# Side-chain recognition between a nanobody and a DUF2622 domain-containing protein

The target, a DUF2622 domain-containing protein: MSKYIVRVELRDSESADYNELHEKMNAFGFYRFAKFTGSDDFYNLPDAEYMFYGTKATETVSYVGHLAKNVAEKIRKNPKVVVTEVKDLFQLGLDKF

The starting nanobody (VHH): EVQLVESGGGLVQPGGSLRLSCAASGFTLSETTHIGWVRRAPGKGEELVAVIIRVIDLTWYADSVKGRFTISADISKNTAYLQMNSLRVEDTAVYYCARGPFYGRKVGPNAYWGQGTLVTVSS

Co-folded model of the target and the binder:
């Protein structure tokens, strides 16, 4: 199972657009929370960050990036998307799920 | 078509137990399926009480039910469960099974809901 942190920034956006973004992203498996090393608890991620769990060989960095971009484009054109495959996760100060 | 059918509600005395069932049809429960239990009671509004997503080993409980309720899913039976122990009068509510997405501690507007099953805890 691969773990990806995905960051999305909308262009020319209003604050309500991010509420819609979170909802649409979650529907495609981009979660606003994650499990961090050393804890059995899940924590809420900072704004604009999502966790995606790749369970198929086809769910590569580029696949996840294109999926995220396609979802975000339903709200605003040409969003900024960065996808990072992660091996380990550390947090300070996040709220528990 | 997607359907969730809750069962197992009823009248029980404080300190008692009930097991709620959520039979899914029109889709197959999988390791990636988000299943949660939501309750609605007068004066408290909607409360997400438990969530399970097996692929990430997420089992989450609201503080109001932690240690007393247990969510589980049997993929082979296409059914999710909520075991409710040490029931209190304040647990009285209509309990709904929901298929995600869940956003934070809230059910998303595109989640699928069952019709609910009434749990009454009283002497």
């Amino acid at each position: 199972m691969s773990k990806y942190i995905v960051r999305v920034e909308l262009r020319d956006s209003e604050s309500a657009d991010y509420n819609e973004l979170h909802e649409k992203m979650n529907a495609f498996g981009f979660y606003r929370f994650a499990k961090f090393t050393g804890s059995d608890d899940f924590y809420n991620l900072p704004d604009a960050e999502y966790m995606f769990y790749g369970t198929k060989a086809t769910e590569t960095v580029s696949y996840v990036g294109h999926l995220a971009k396609n979802v975000a484009e339903k709200i605003r054109k040409n969003p900024k998307v960065v996808v990072t495959e992660v091996k380990d996760l550390f947090q300070l100060g996040l709220d528990k799920f | 078509e997607v359907q969730l059918v809750e069962s197992g509600g009823g009248l029980v005395q404080p300190g008692g137990s009930l097991r709620l069932s959520c039979a899914a049809s029109g889709f197959t429960l999988s390791e990636t399926t988000h299943i949660g239990w939501v309750r609605r009671a007068p004066g408290k509004g909607e409360e997400l009480v438990a969530v399970i997503i097996r692929v990430i080993d997420l089992t989450w409980y609201a503080d109001s039910v932690k240690g007393r309720f247990t969510i589980s899913a049997d993929i082979s039976k296409n059914t999710a469960y909520l075991q409710m122990n040490s029931l209190r009068v304040e647990d009285t509510a209509v309990y709904y099974c929901a298929r995600g997405p869940f956003y934070g501690r809230k059910v998303g507007p595109n989640a699928y809901w069952g019709q609910g099953t009434l749990v009454t805890v009283s002497s």

The site on the target included a helical face bearing Asn19, His22, Glu23 and Asn26. Loops supplied the aromatic residues Tyr31, Phe33, Phe42 and the C-terminal Phe97, along with Arg32, Asn44 and Leu45, while a strand supplied Tyr53. Residues are numbered sequentially along each chain, not by an antibody scheme.

All structures and effects on binding were computed, and none was measured. Each variant was made from the running best and compared with it.

## 1. H34Q

The mutation replaced His34 in CDR1 of the starting nanobody, which could not be placed on the target reliably enough to assign contacts. Predicted affinity was higher, and the variant became the running best. Gln34 formed a hydrogen bond to target Asn26 and packed against Asn26, Tyr31 and Phe33. Glutamine probably suited this boundary between polar and aromatic surfaces because it carries an amide on a flexible aliphatic stem.

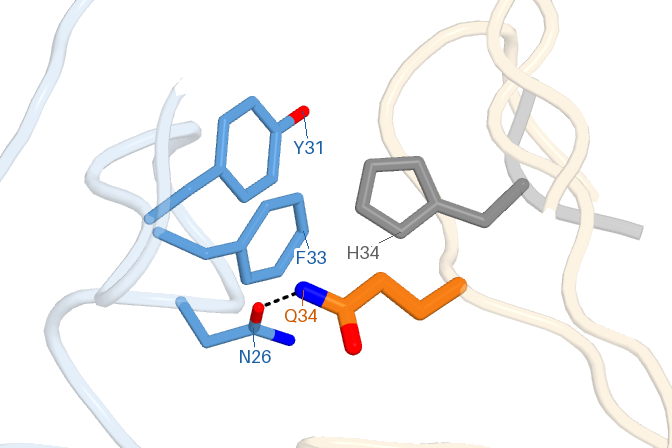
H34Q is shown with the old side chain in gray, the new one in orange, and target Asn26, Tyr31 and Phe33 in blue. These views use one predicted model apiece and draw its polar contacts as dashes; the text counts only contacts that most of the models share.

## 2. V55N

Val55 in CDR2 only grazed target Tyr31 and Thr55. Asparagine was predicted to be neutral and was not retained. It made a hydrogen bond to Tyr31, whose benefit may have been offset by the cost of removing water from the amide.

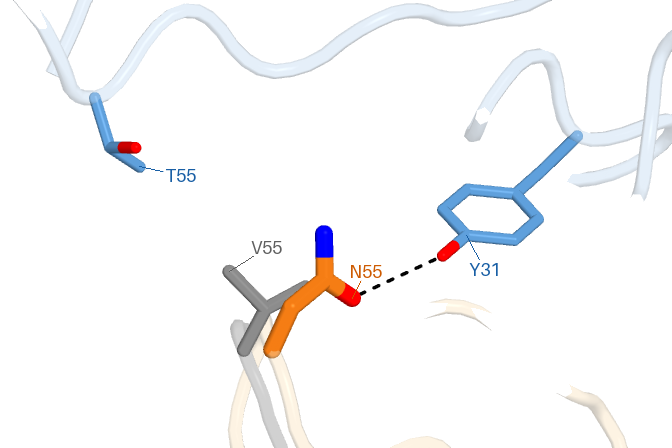
V55N is shown with target Tyr31 and Thr55.

## 3. R105M

Arg105 in CDR3 lay against target Phe97 and donated a hydrogen bond to its backbone. Methionine left predicted affinity about the same, so arginine stayed. Met105 kept the packing without the hydrogen bond, which suggested that nonpolar contact was a substantial part of the arginine's contribution.

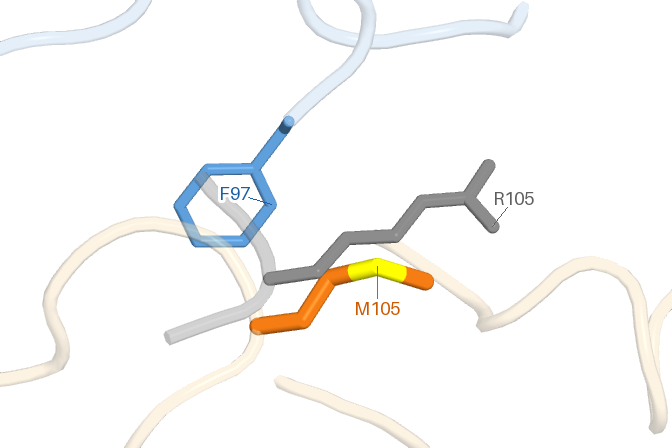
R105M is shown with target Phe97.

## 4. Y103T

Tyr103 in CDR3 rested on target His22 and was hydrogen-bonded to the backbone of Glu23. The threonine variant was predicted to bind about equally well and was not carried forward. Thr103 had no persistent contact with the target, so the tyrosine's interactions apparently added little in this background.

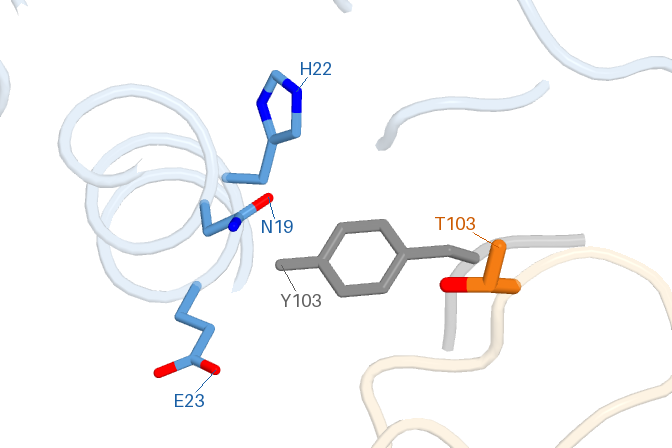
Y103T is shown with target Asn19, His22 and Glu23.

## 5. L58R

Leu58 in CDR2 packed against target Phe42. Arginine was predicted to weaken binding, and leucine was kept. The variant had no reliable bound arrangement from which to read contacts, although a long, charged side chain was plausibly a poor match for this aromatic surface.

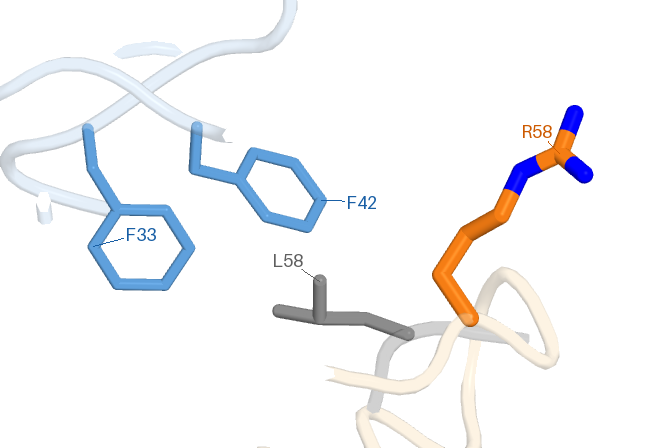
L58R is shown with target Phe33 and Phe42.

## 6. T32W

Thr32 in CDR1 used its backbone to form a hydrogen bond with target Tyr31. Tryptophan produced no clear predicted gain or loss, and the running best stood. Trp32 preserved that bond and added packing against target Gly29 and Tyr53. The extra contact may have been too exposed to contribute much.

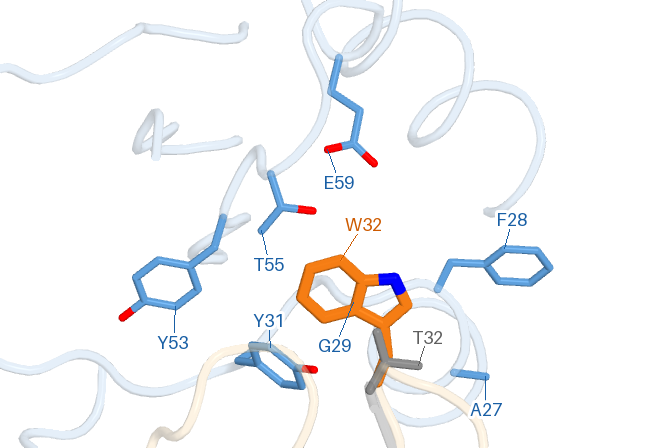
T32W is shown with nearby target residues, including Gly29, Tyr31 and Tyr53.

## 7. P101L

Pro101 in CDR3 sat against Asn26 of the target helix. Predicted affinity was essentially unchanged with leucine, which was not adopted. Leu101 reached target Glu23 as well as Asn26, but additional hydrocarbon probably had little to offer these polar side chains.

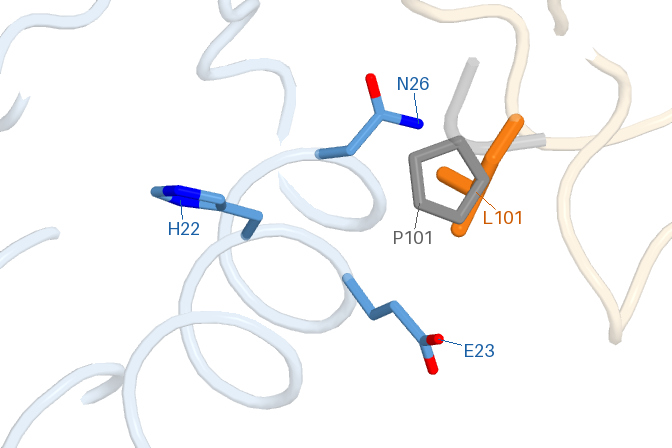
P101L is shown with target His22, Glu23 and Asn26.

## 8. L58S

Binder Leu58, the packing partner of target Phe42, was changed to serine. The mutation was predicted to be neutral, and leucine remained. Ser58 formed a hydrogen bond to target Lys35, while binder Val55 settled against target Tyr31. These contacts may have compensated for the lost packing. Together with L58R, the result suggested that a small polar group was easier to accommodate here than a large cation.

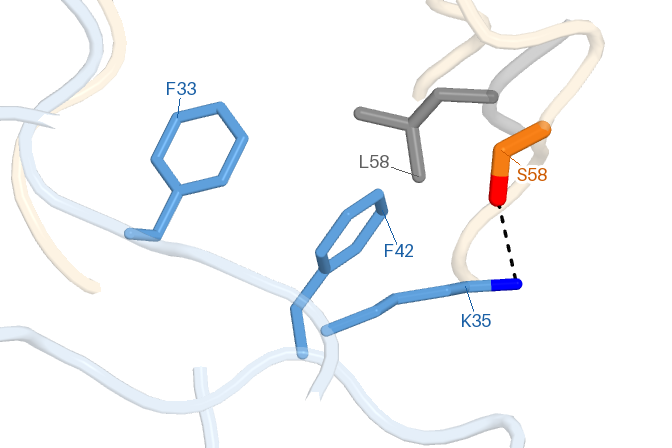
L58S is shown with target Phe33, Lys35 and Phe42.

## 9. I56L

Ile56 in CDR2 lay against target Tyr53. The leucine variant was predicted to bind about as well and was set aside. Leu56 maintained the contact; elsewhere, the backbone of binder Thr59 gained a hydrogen bond to target Lys35, and binder Trp60 met target Asp41. The two branched, nonpolar isomers appeared to serve similarly against the tyrosine.

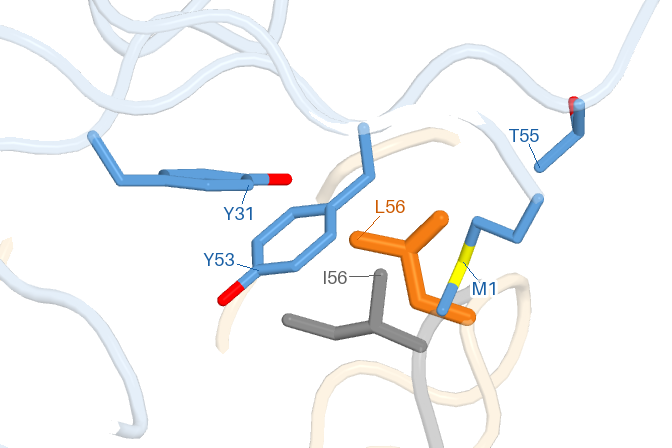
I56L is shown with target Met1, Tyr31, Tyr53 and Thr55.

## 10. F102M

Phe102 in CDR3 made only glancing contact with target Phe97. Methionine gave a large predicted gain and joined H34Q in the running best.

Met102 itself merely brushed target Phe33 and Phe97, so its own contacts did not explain the gain. Elsewhere, binder Arg99 formed a salt bridge with target Glu23, and binder Pro101 and Asn110 packed against target His22 and Asn19, respectively. Binder Tyr103 left His22, and Asn110 lost a hydrogen bond to Glu23. Exchanging a rigid ring for a flexible chain may have let CDR3 sit more favorably along the helix.

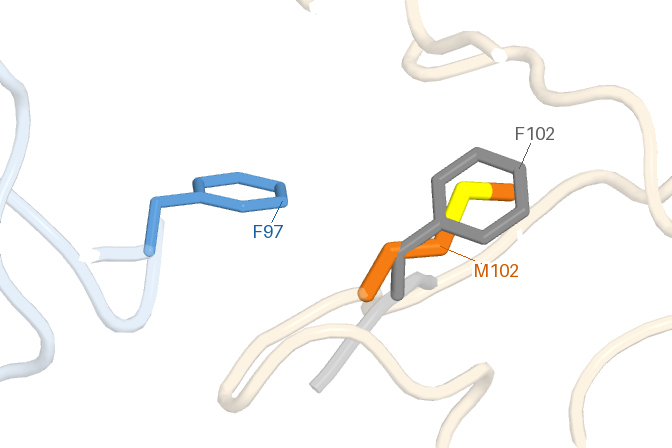
F102M is shown with target Phe97.

## 11. I56M

In the new running best, binder Ile56 contacted target Phe42 and Tyr53. Predicted affinity was much lower with methionine, and the variant was dropped. Met56 only skimmed target Thr55, the nanobody shifted, and the salt bridge from binder Arg99 to target Glu23 was lost. Since leucine had been tolerated, this position probably favored a compact, branched shape as well as hydrophobicity.

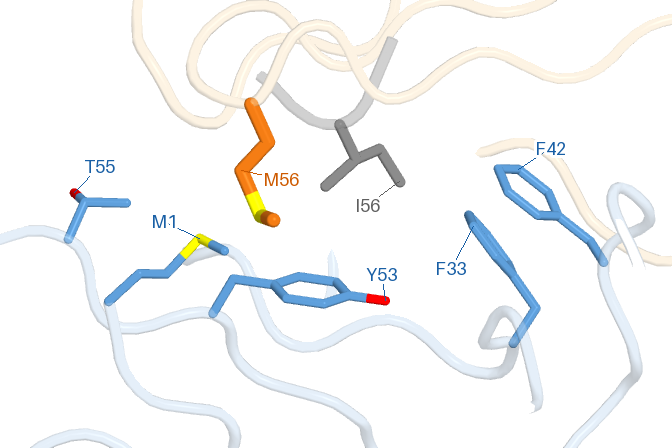
I56M is shown with target Met1, Phe33, Phe42, Tyr53 and Thr55.

## 12. V51W

Val51 in CDR2 packed against target Phe97. The tryptophan variant was predicted to bind worse, so valine stayed. Trp51 reached target Phe33 and Phe42 in addition to Phe97, but binder Arg99 lost its salt bridge and binder Asn110 left target Asn19. The bulky indole may have enlarged the aromatic contact at the expense of the fit along the helix.

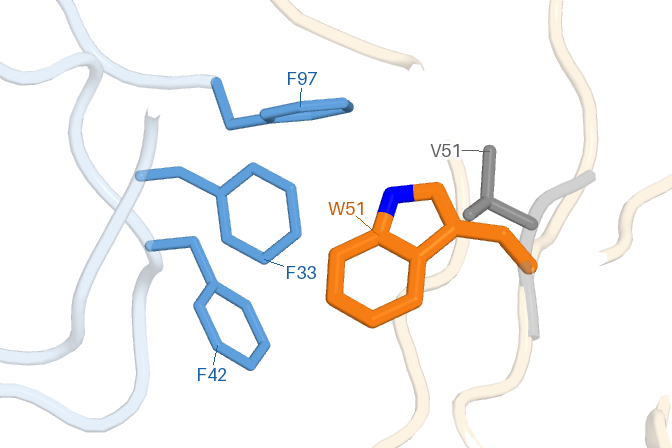
V51W is shown with target Phe33, Phe42 and Phe97.

## 13. I53F

Ile53 in CDR2 rested against target Tyr31 and Phe33. Phenylalanine brought a large predicted loss and was rejected. Its ring contacted target Phe33, Phe42 and Phe97 but not Tyr31, and the nanobody moved. Binder Thr32, Gln34 and Val51 lost their respective contacts with target Tyr31, Phe33 and Phe97. The ring was probably too large to occupy the isoleucine's place without displacing its neighbors.

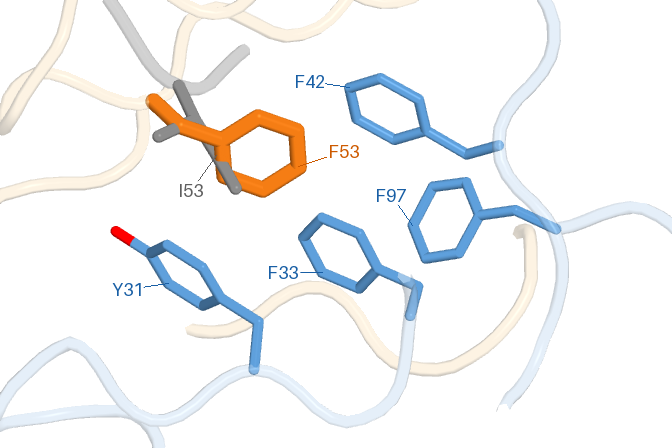
I53F is shown with target Tyr31, Phe33, Phe42 and Phe97.

## 14. P101N

Binder Pro101 by now touched target His22, Glu23 and Asn26. Asparagine was predicted to strengthen binding and was carried forward with H34Q/F102M.

Asn101 kept the His22 contact and made a hydrogen bond to Glu23 through its own backbone. Binder Tyr103 gained packing against target Asn44 and a hydrogen bond to the backbone of target Leu45, although the salt bridge of binder Arg99 disappeared. The backbone NH, which proline lacks, probably helped. Leucine also has this group and had been neutral, however, so the polar side chain or the presence of Met102 may have mattered too.

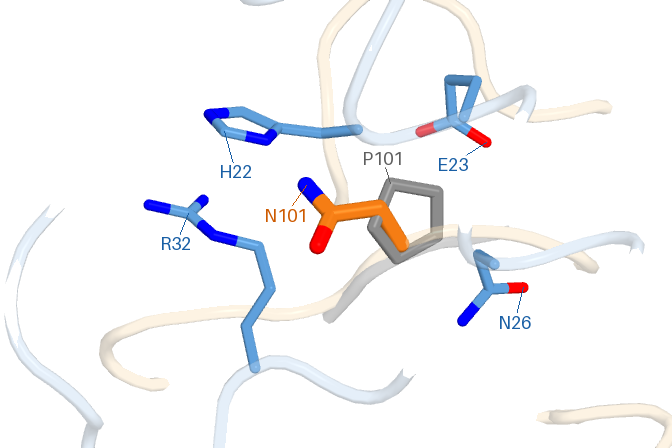
P101N is shown with target His22, Glu23, Asn26 and Arg32.

## 15. I56E

Binder Ile56 now lay against target Met1 and Tyr53. Glutamate was predicted to be strongly deleterious, and isoleucine was retained. Glu56 touched Met1 but not Tyr53, and in the altered binding geometry binder Asn101 lost its contacts with target His22 and Glu23. A carboxylate is costly to bury, and glutamate also lacks the branched hydrocarbon shape that seemed to suit Tyr53.

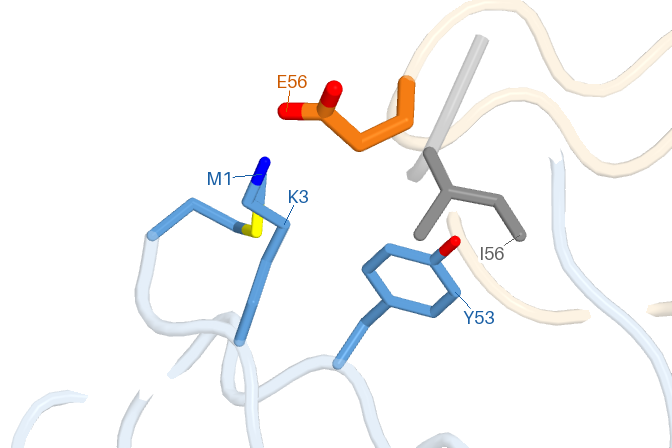
I56E is shown with target Met1, Lys3 and Tyr53, with the old binder superimposed on the new pose.

## 16. A111R

Ala111 in CDR3 made marginal contact with target Glu23. With arginine, the nanobody was predicted to bind much worse, and the mutation was discarded. Despite the nearby negative charge, Arg111 found no lasting partner on the target, while binder Asn101 gained contact with target Asn26. These changes did not account for the loss, though the larger residue may have strained the loop.

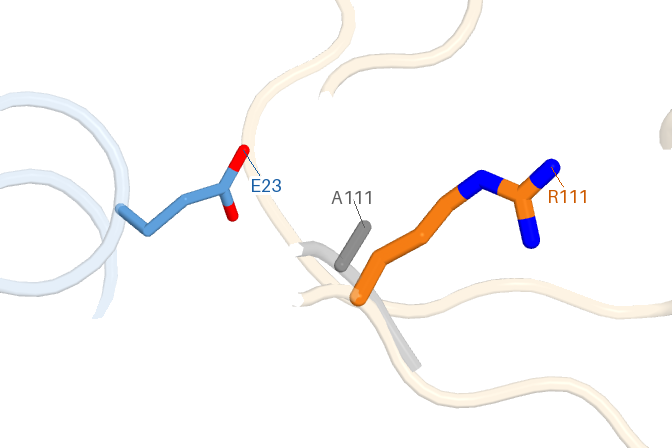
A111R is shown with target Glu23.

## 17. T32V

Binder Thr32, still hydrogen-bonded through its backbone to target Tyr31, was changed to valine. A large predicted loss followed, and threonine stayed. Val32 made no sustained target contact, the nanobody was repositioned, and binder Asn101 lost its hold on target His22 and Glu23. Removal of the hydroxyl was an insufficient explanation, because tryptophan had been tolerated in an earlier background. The outcome instead appeared to follow the backbone hydrogen bond, which tryptophan kept and valine did not.

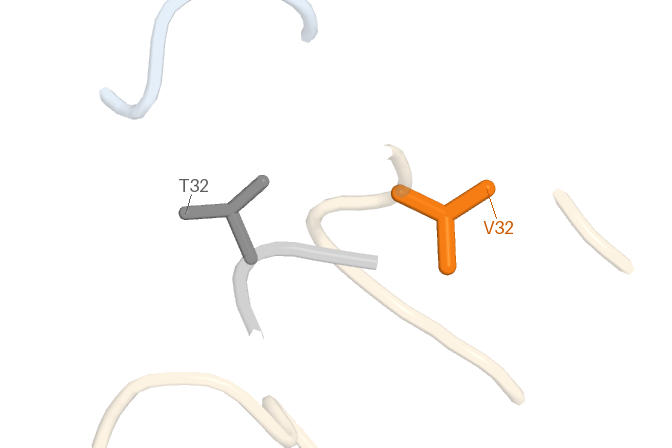
T32V is shown with the old binder superimposed on the new pose and no target residue near enough to be drawn.

## 18. G100N

Gly100 in CDR3 lightly touched target Glu23 and Asn26. Asparagine was predicted to weaken binding greatly and was not kept. Asn100 engaged those residues no more closely, while binder Asn101 lost its contacts with target His22 and Glu23, and binder Tyr103 left target Asn44. Glycine's small size or backbone freedom probably allowed the loop to present these neighbors.

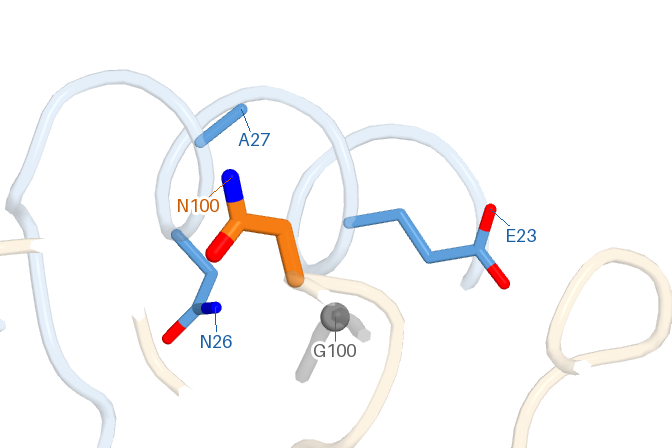
G100N is shown with target Glu23, Asn26 and Ala27.

## 19. R105W

Binder Arg105 still packed against target Phe97 and bonded to its backbone. Predicted affinity was far lower with tryptophan, leaving the running best unchanged. Trp105 had no stable target contact, and binder Tyr103 and Gly104 lost their hydrogen bonds to target Leu45 and Asn44. New contacts between binder Asn101 and the target helix did not compensate. Given the earlier tolerance of methionine, a flexible chain seemed able to reach Phe97 where a rigid indole could not.

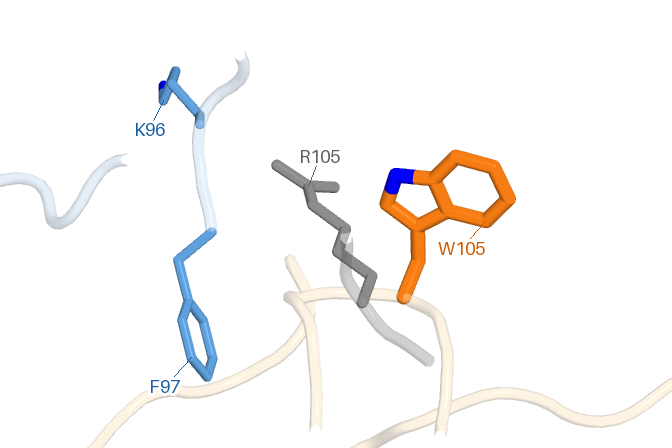
R105W is shown with target Lys96 and Phe97.

## The best design and the preferences of the target

The best design overall was H34Q/P101N/F102M: EVQLVESGGGLVQPGGSLRLSCAASGFTLSETTQIGWVRRAPGKGEELVAVIIRVIDLTWYADSVKGRFTISADISKNTAYLQMNSLRVEDTAVYYCARGNMYGRKVGPNAYWGQGTLVTVSS

It was predicted to bind far better than the starting nanobody, and its interface was modelled with confidence.

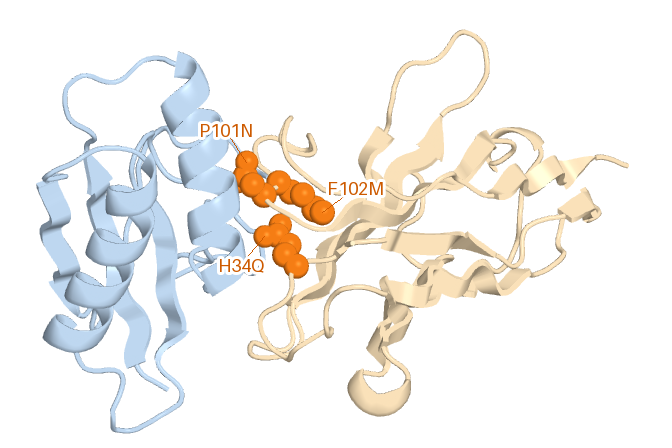
The whole final complex is shown with the target in pale blue, the binder in pale orange and the side chains of H34Q/P101N/F102M as orange spheres.

On the target's aromatic surface, the predictions favored aliphatic side chains of moderate size. Binder Val51 met target Phe97, binder Ile53 met target Tyr31 and Phe33, and binder Ile56, where leucine also served, met target Met1 and Tyr53. Binder Leu58 covered target Phe33 and Phe42, although serine was tolerated there. Phe97 was further enclosed by binder Leu48 and Trp60, neither of which was varied, and by a long, flexible residue at binder position 105.

Along the target's polar helix, the predictions favored amide residues in the binder: Gln34 beside target Asn26, and Asn101 beside target His22 and Glu23. In CDR3 they also favored methionine over phenylalanine at 102 and the small residues Gly100 and Ala111, even though all three scarcely touched the target. The backbone hydrogen bond from binder position 32 to target Tyr31 appeared worth preserving.

The predictions disfavored bulky aromatic residues at binder positions 51, 53 and 105, methionine or glutamate at 56, arginine at 58 or 111, asparagine at 100 and valine at 32. Added contact alone was a poor guide to predicted affinity. The favored side chains were those that appeared to let the nanobody fit the aromatic surface and the polar helix at the same time.